User: The target is a DUF3349 domain-containing protein from Pseudomonadota: MGKKLSPEQNDLYKRVDEVLHYLWDPIGVSGVPEARDEYHSYLPVVFSMLIRDCPKNEISEYLVNIEVDSMGLPKNKINADSIADLLIQWKAKIFE

The starting antibody Fv, numbered sequentially along each chain: VH: QVQLVQSEAEVKKPGSSVKVSCKASGGDLSFFFDSWVRQAPGQGLEWMGGILLIFGRTNYAQKFQGRVTITADKSTSTAYMELSSLRSEDTAVYYCARRDLLSTSRSYDDETYWGQGTLVTVSS VL: DIQMTQSPSSLSASVGDRVTITCRASQSIIKYLNWYQQKPGKAPKLLIYAASSLASGVPSRFSGSGSGTDFTLTISSLQPEDFATYYCQQFTNLIITFGQGTKVEIK

Structure prediction before any mutation:
Amino acid sequence: MGKKLSPEQNDLYKRVDEVLHYLWDPIGVSGVPEARDEYHSYLPVVFSMLIRDCPKNEISEYLVNIEVDSMGLPKNKINADSIADLLIQWKAKIFE
Amino acid sequence: QVQLVQSEAEVKKPGSSVKVSCKASGGDLSFFFDSWVRQAPGQGLEWMGGILLIFGRTNYAQKFQGRVTITADKSTSTAYMELSSLRSEDTAVYYCARRDLLSTSRSYDDETYWGQGTLVTVSS
Amino acid sequence: DIQMTQSPSSLSASVGDRVTITCRASQSIIKYLNWYQQKPGKAPKLLIYAASSLASGVPSRFSGSGSGTDFTLTISSLQPEDFATYYCQQFTNLIITFGQGTKVEIK
Repeated sequence: MGKKLSPEQNDLYKRVDEVLHYLWDPIGVSGVPEARDEYHSYLPVVFSMLIRDCPKNEISEYLVNIEVDSMGLPKNKINADSIADLLIQWKAKIFE
Repeated sequence: QVQLVQSEAEVKKPGSSVKVSCKASGGDLSFFFDSWVRQAPGQGLEWMGGILLIFGRTNYAQKFQGRVTITADKSTSTAYMELSSLRSEDTAVYYCARRDLLSTSRSYDDETYWGQGTLVTVSS
Repeated sequence: DIQMTQSPSSLSASVGDRVTITCRASQSIIKYLNWYQQKPGKAPKLLIYAASSLASGVPSRFSGSGSGTDFTLTISSLQPEDFATYYCQQFTNLIITFGQGTKVEIK
């Protein structure tokens, strides 16, 4: 029998969505309603990494890879490290 | 444990469609990514597309975009792959495979589950 | 889609040989590269995940290395049961691509 997401997992998913859109936002589209789904293709992957307890540097490297290879932007490792750290803190808080 | 059971082999005419099913032992949607992979006789593995079950989000390989449709039925724990406009080169074994994206084990990739395969033969 | 180019397409080797198979991605996939073994009539079996991590129950003679775009599967001492076809597989952003396969045959 398969499992539904727990309440904590659902909360984390929504939080990851908000962090990617409002705080990471490498293209700068936060607050543009038409772009609200801009980062939705990355959301399940980041969420999976958090649930699987991937280390900070792995999450950061994933974000940098999107910036460089998917979006054609210069990498922003300092910001990506900061965002990865925040995501881990949110997971810890929600699952305490 | 998840077990994947696929529908039986089919023989189809060119120009028709085939819909292969993959039934899982679980009843509820989860953070599973179900993929469809085919293998023509003597050929390599070819990913066709997949579905993230909980949200119904699909991704398709570029080669199959427009010909393949992947769906899931929550009530029966069954995923479906439909391939249209069949040609003789679509003759292959079609596998479903399931991966739990939320496994907490570092070896969670060991728990990718494969169906038994469904032979689809396209002949005139 | 990310293309995966595997080399060689086939090879012949003797029991005890060191065998090396390479896989190159058309863009960086970081370490999100799996290696599969497939024997005729069977579904593929996972050997290596995340480029270098050995799957459960897989003998230690199998190893993987690489990151970014270039990856290698090594069998340190080929055994009779290792005659099979090997595939690399990338899995990034919920899109999967297989290499074309490498058939390992007994000499």

All structures and binding outcomes here are computed, not measured.

What do heavy F31Y and Y108V do in the first round?

Advisor: They bring a large predicted loss. Heavy Phe31 sits against target Tyr13, Pro44 and Phe47, a hydrophobic patch that may disfavor a hydroxyl, while heavy Tyr108 grazes target Arg52. The variant has no reliable pose, so the starting design remains the baseline.

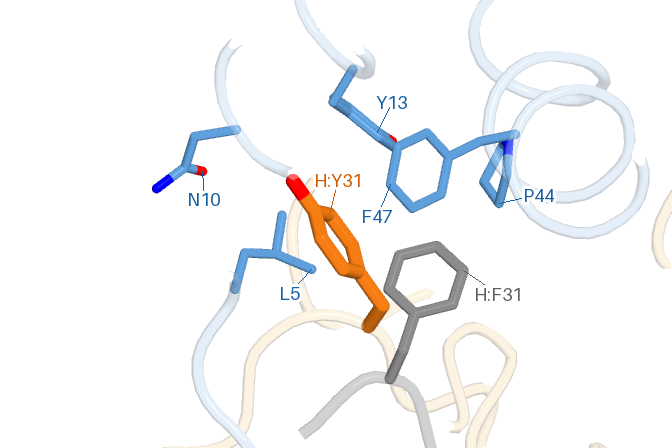
Heavy F31Y near target Tyr13, Pro44 and Phe47, with the old side chain gray, the new orange and target residues blue. Here and below, any dashes link polar atoms that lie close in one sampled model; the text counts only contacts that most of the models share.

User: What about heavy L29D?

Advisor: It ranks worse and is dropped. Heavy Leu29 only brushes target Lys3, and the variant's placement is uncertain, so contacts don't explain this.

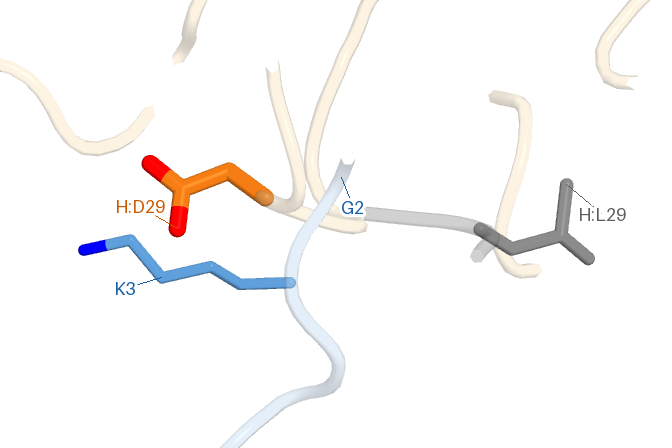
Heavy L29D, overlaid on the baseline pose, near target Gly2 and Lys3.

User: Heavy S30D with light Q27R?

Advisor: The pair is predicted to diminish binding sharply. Heavy Ser30 touches target Lys3, and light Gln27 skims target Asp69. Both new charges look complementary, yet no dependable pose emerges.

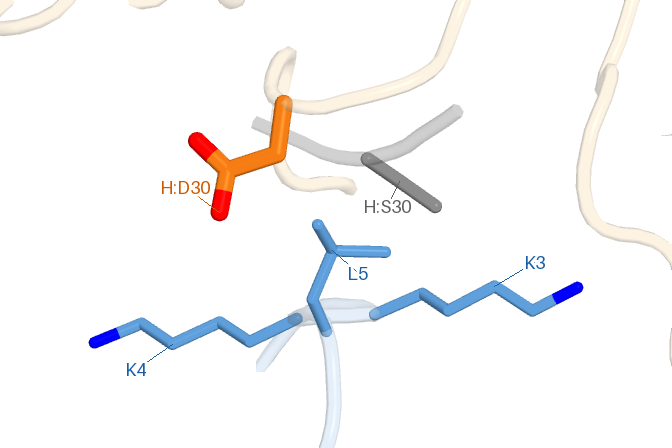
Heavy S30D beside target Lys3, Lys4 and Leu5.

User: Heavy L52I and light K31Q?

Advisor: This variant is expected to be a much weaker binder. Its pose is unresolved, but moving the branch point may disturb heavy Leu52's fit against target Pro44, and neutral glutamine cannot keep light Lys31's salt bridge to target Glu58.

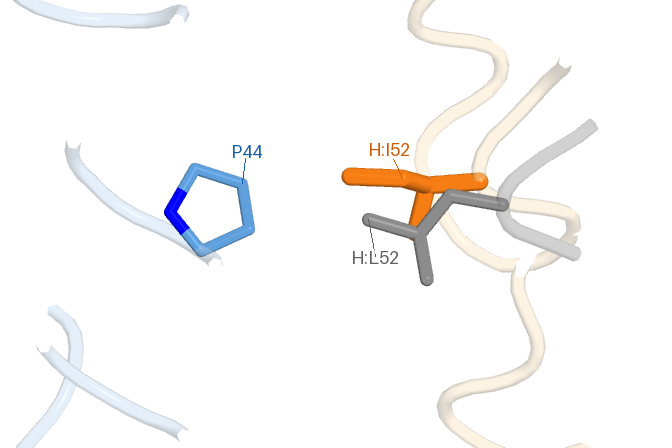
Heavy L52I beside target Pro44.

User: How do heavy S30Y and I54K fare?

Advisor: They rank far worse, with no trustworthy pose. Tyrosine adds bulk where heavy Ser30 meets target Lys3, and lysine puts charge where heavy Ile54 meets hydrophobic target Leu5. Either could be responsible.

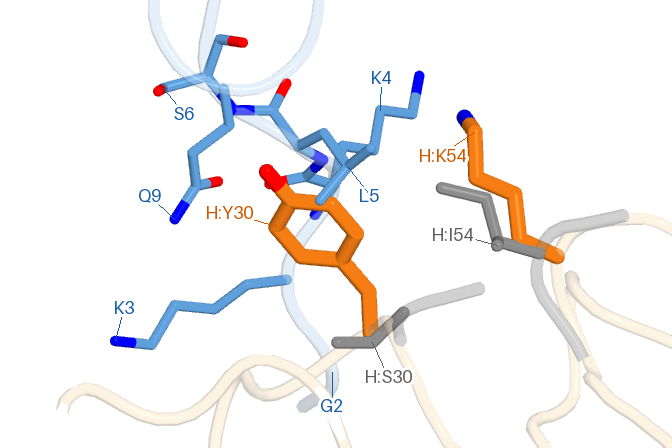
Heavy S30Y and I54K, overlaid on the baseline pose, near target Lys3 and Leu5.

User: Light S28A with N93D?

Advisor: The predicted loss is large, leaving the baseline unchanged. Alanine removes light Ser28's hydrogen bond to target Asn65. Aspartate adds charge where light Asn93 touches target Tyr42 and hydrogen-bonds to Tyr62. The variant cannot be placed reliably, and neither effect is isolated.

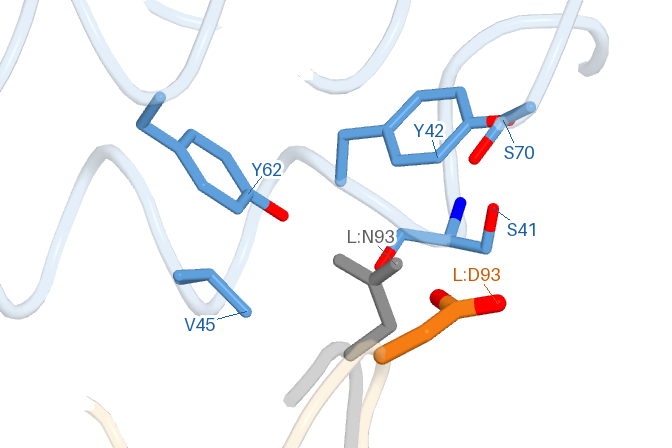
Light N93D, overlaid on the baseline pose, near target Tyr42 and Tyr62.

User: Heavy R106S and light I30L?

Advisor: Together they give a predicted gain and enter the baseline. Light Leu30 keeps isoleucine's contacts with target Glu61 and Asn65 and also reaches Tyr62. Heavy Arg106 only skims target Arg52, Cys54 and Glu58, and serine makes no lasting contact. Extra packing may help, as may removing a positive charge near target Arg52.

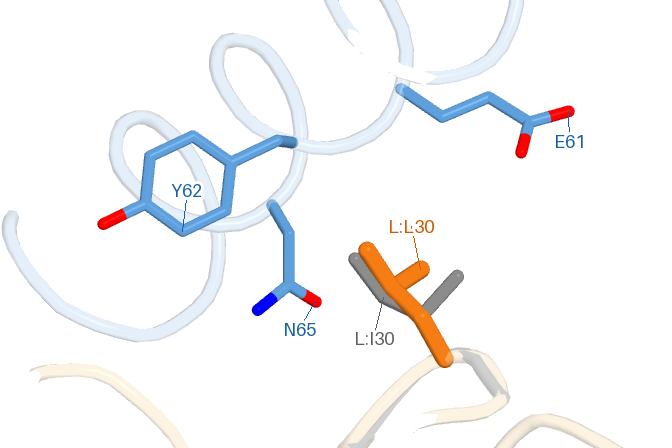
Light I30L among target Glu61, Tyr62 and Asn65.

User: Heavy F32Y with I54V?

Advisor: That ranks far worse and is discarded. Valine shortens the side chain meeting target Leu5. Heavy Phe32 has no consistent target contact, so tyrosine might act through loop shape, but no reliable pose shows this.

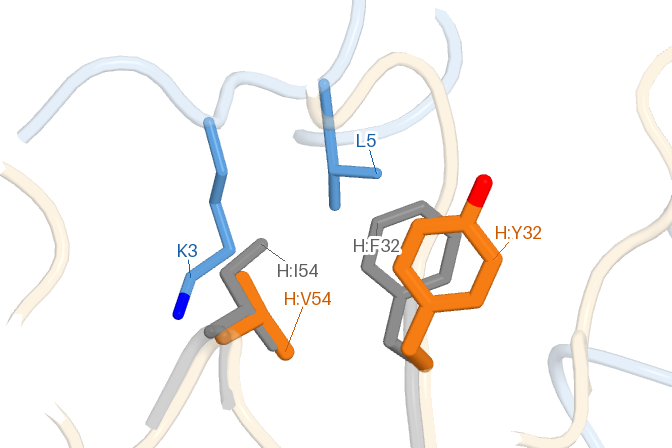
Heavy F32Y and I54V, overlaid on the baseline pose, near target Lys3 and Leu5.

User: Heavy L53G and L102V?

Advisor: A much weaker binder is expected, and its pose is uncertain. Heavy Leu102 rests against target Phe47, Ser48 and Ile51, which valine may struggle to reach. Heavy Leu53 makes no stable contact, though glycine could loosen its loop.

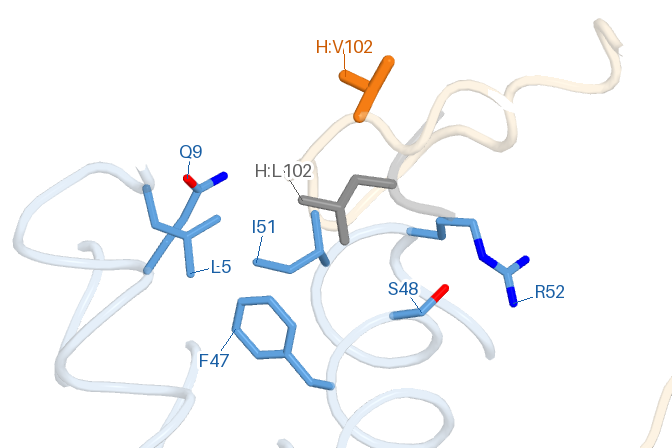
Heavy L102V, overlaid on the baseline pose, near target Phe47, Ser48 and Ile51.

User: Heavy L29D and I54V with light T92F?

Advisor: These are predicted to boost binding, and all three are kept. Light Thr92 has no steady partner, whereas Phe92 lies against target Tyr62, Asn65 and Ile66, with a backbone hydrogen bond to Tyr62. Heavy Asp29 now brushes target Lys3 and Lys4, and heavy Val54 still meets target Leu5.

Light Gln27 and Ser28 gain hydrogen bonds to target Ser70 and Asp69, respectively, while light Lys31 loses its salt bridge and light Asn93 its hydrogen bond. The new aromatic packing is a plausible driver, since both heavy substitutions appear in earlier losses, but it is not isolated.

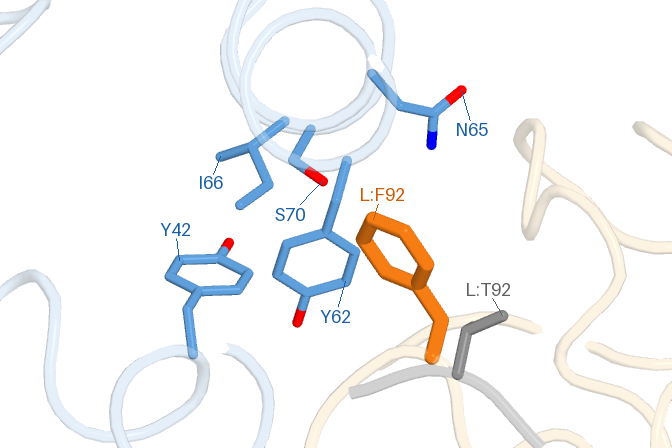
Light T92F among target Tyr62, Asn65 and Ile66.

User: Light Y32F and N93S?

Advisor: The pair ranks better and joins the baseline. Light Phe32 retains contact with target Val45 and Tyr62, and light Ser93 with target Ser41 and Tyr42. Heavy Ser30 picks up target Gly2. Shedding a hydroxyl may suit the hydrophobic surface, but such similar contacts explain little.

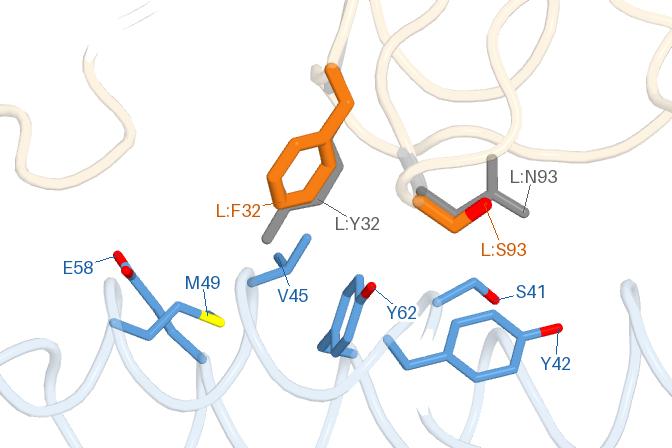
Light Y32F and N93S near target Ser41, Tyr42, Val45 and Tyr62.

User: Heavy L102F with light S93M?

Advisor: A large predicted loss rules them out. Both add bulk, where heavy Leu102 meets target Phe47 and Ile51 and where light Ser93 meets target Ser41 and Tyr42. Crowding is possible, though there is no dependable pose to inspect.

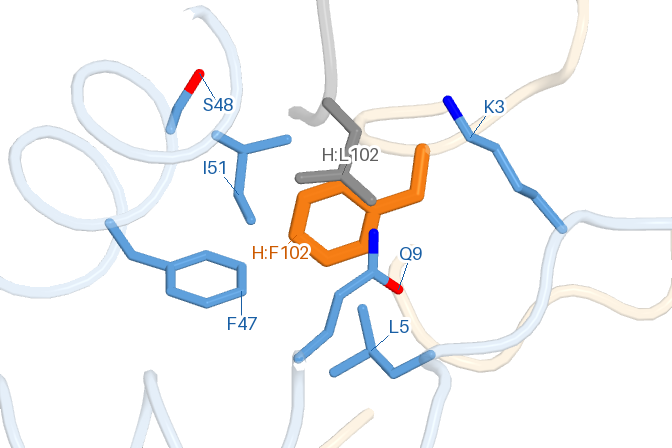
Heavy L102F, overlaid on the baseline pose, near target Phe47 and Ile51.

User: And heavy F31Y alone?

Advisor: It is predicted to diminish binding, so phenylalanine stays. Tyrosine still touches target Tyr13, Pro44 and Phe47 but loses Leu5, and neighboring heavy Ser30 lets go of target Gly2 and Lys3. Accommodating the hydroxyl may shift the loop.

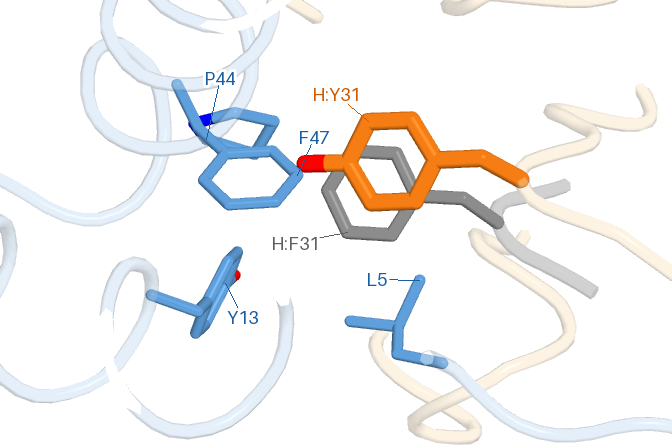
Heavy F31Y among target Leu5, Tyr13, Pro44 and Phe47.

User: Heavy L101M?

Advisor: This is expected to be a stronger binder and becomes the baseline. Methionine keeps leucine's backbone hydrogen bond to target Ser48, adds one to Arg52, and settles against Pro44 and Val45. Its flexible, unbranched chain probably reaches further across this helix. Heavy Thr104 and Ser106 also gain backbone hydrogen bonds to target Arg52. Heavy Leu102 trades target Phe47 for Ser48, and heavy Ser30 loses target Gly2.

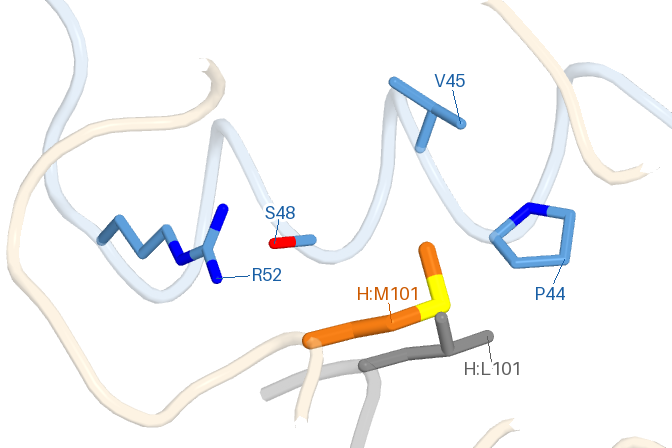
Heavy L101M near target Pro44, Val45, Ser48 and Arg52.

User: Heavy L52I with S105T?

Advisor: They rank far worse and are dropped. Heavy Ile52 still touches target Pro44, while heavy Thr105 loses serine's faint contacts with target Arg52 and Cys54. Heavy Met101 loses target Val45 and its bond to Arg52, and heavy Leu102 returns from target Ser48 to Phe47, suggesting that CDR-H3 shifts. Both rounds containing L52I fare badly, but neither isolates it.

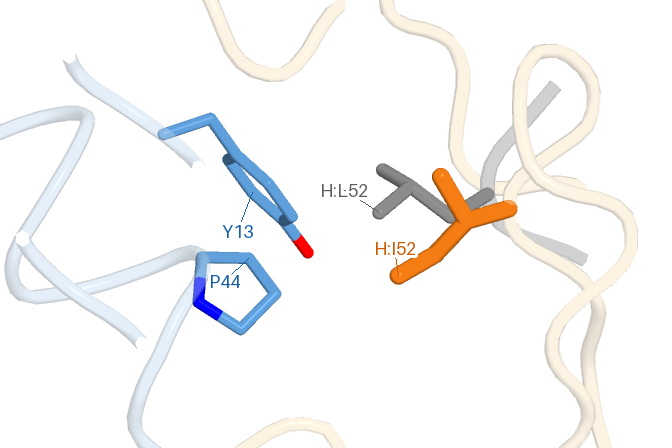
Heavy L52I near target Tyr13 and Pro44.

User: Heavy F31M and light F92W?

Advisor: Binding is predicted to diminish greatly, so neither is kept. Heavy Met31 retains phenylalanine's partners and adds target Leu5. Light Trp92 keeps target Tyr62, Asn65 and Ile66 and gains a hydrogen bond to Ser70, but loses Tyr42. Heavy Met101 and Leu102 change contacts as in the previous round, which may outweigh the additions.

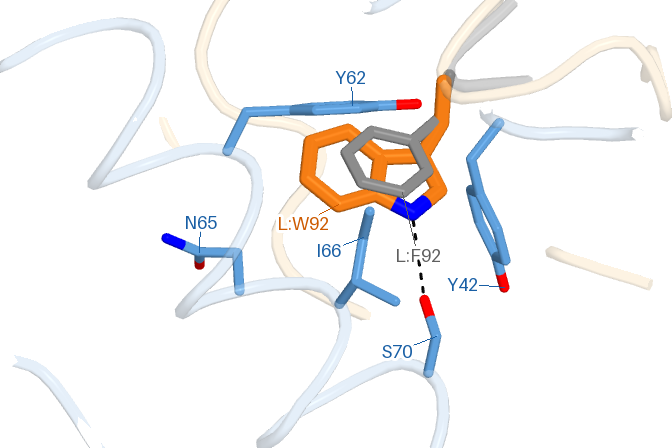
Light F92W among target Tyr42, Tyr62, Asn65, Ile66 and Ser70.

User: Which design ranks best, and what does this target want?

Advisor: The best carries heavy L29D, I54V, L101M and R106S with light I30L, Y32F, T92F and N93S. It ranks far better than the start and has a confidently predicted interface.

Its sequence: VH: QVQLVQSEAEVKKPGSSVKVSCKASGGDDSFFFDSWVRQAPGQGLEWMGGILLVFGRTNYAQKFQGRVTITADKSTSTAYMELSSLRSEDTAVYYCARRDMLSTSSSYDDETYWGQGTLVTVSS VL: DIQMTQSPSSLSASVGDRVTITCRASQSILKFLNWYQQKPGKAPKLLIYAASSLASGVPSRFSGSGSGTDFTLTISSLQPEDFATYYCQQFFSLIITFGQGTKVEIK

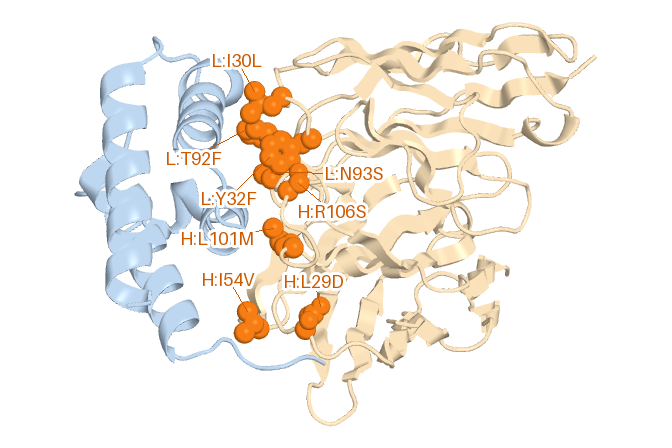
The final complex, target pale blue and binder pale orange, with side chains that differ from the start as orange spheres.

The predictions favor closely fitted hydrophobic side chains along the target's helices. On the heavy chain, that means Phe31 against target Tyr13, Pro44 and Phe47, Leu52 on target Pro44, and Val54 and Phe55 on target Leu5. Flexible heavy Met101, the only substitution with an isolated predicted gain, covers target Pro44 and Val45. Heavy Leu102 meets target Ile51, while the surrounding loop makes backbone hydrogen bonds to target Ser48 and Arg52.

On the light chain, they favor Leu30, Phe32 and Phe92 around target Tyr62, small Ser93 beside target Tyr42, and polar Gln27 and Ser28 bonding with target Asn65, Asp69 and Ser70.

They disfavor tyrosine at heavy 31. On evidence from pairs only, they also caution against isoleucine at heavy 52, lysine at heavy 54, resizing heavy Leu102, enlarging light Phe92 or Ser93, and adding peripheral charges merely because they look complementary.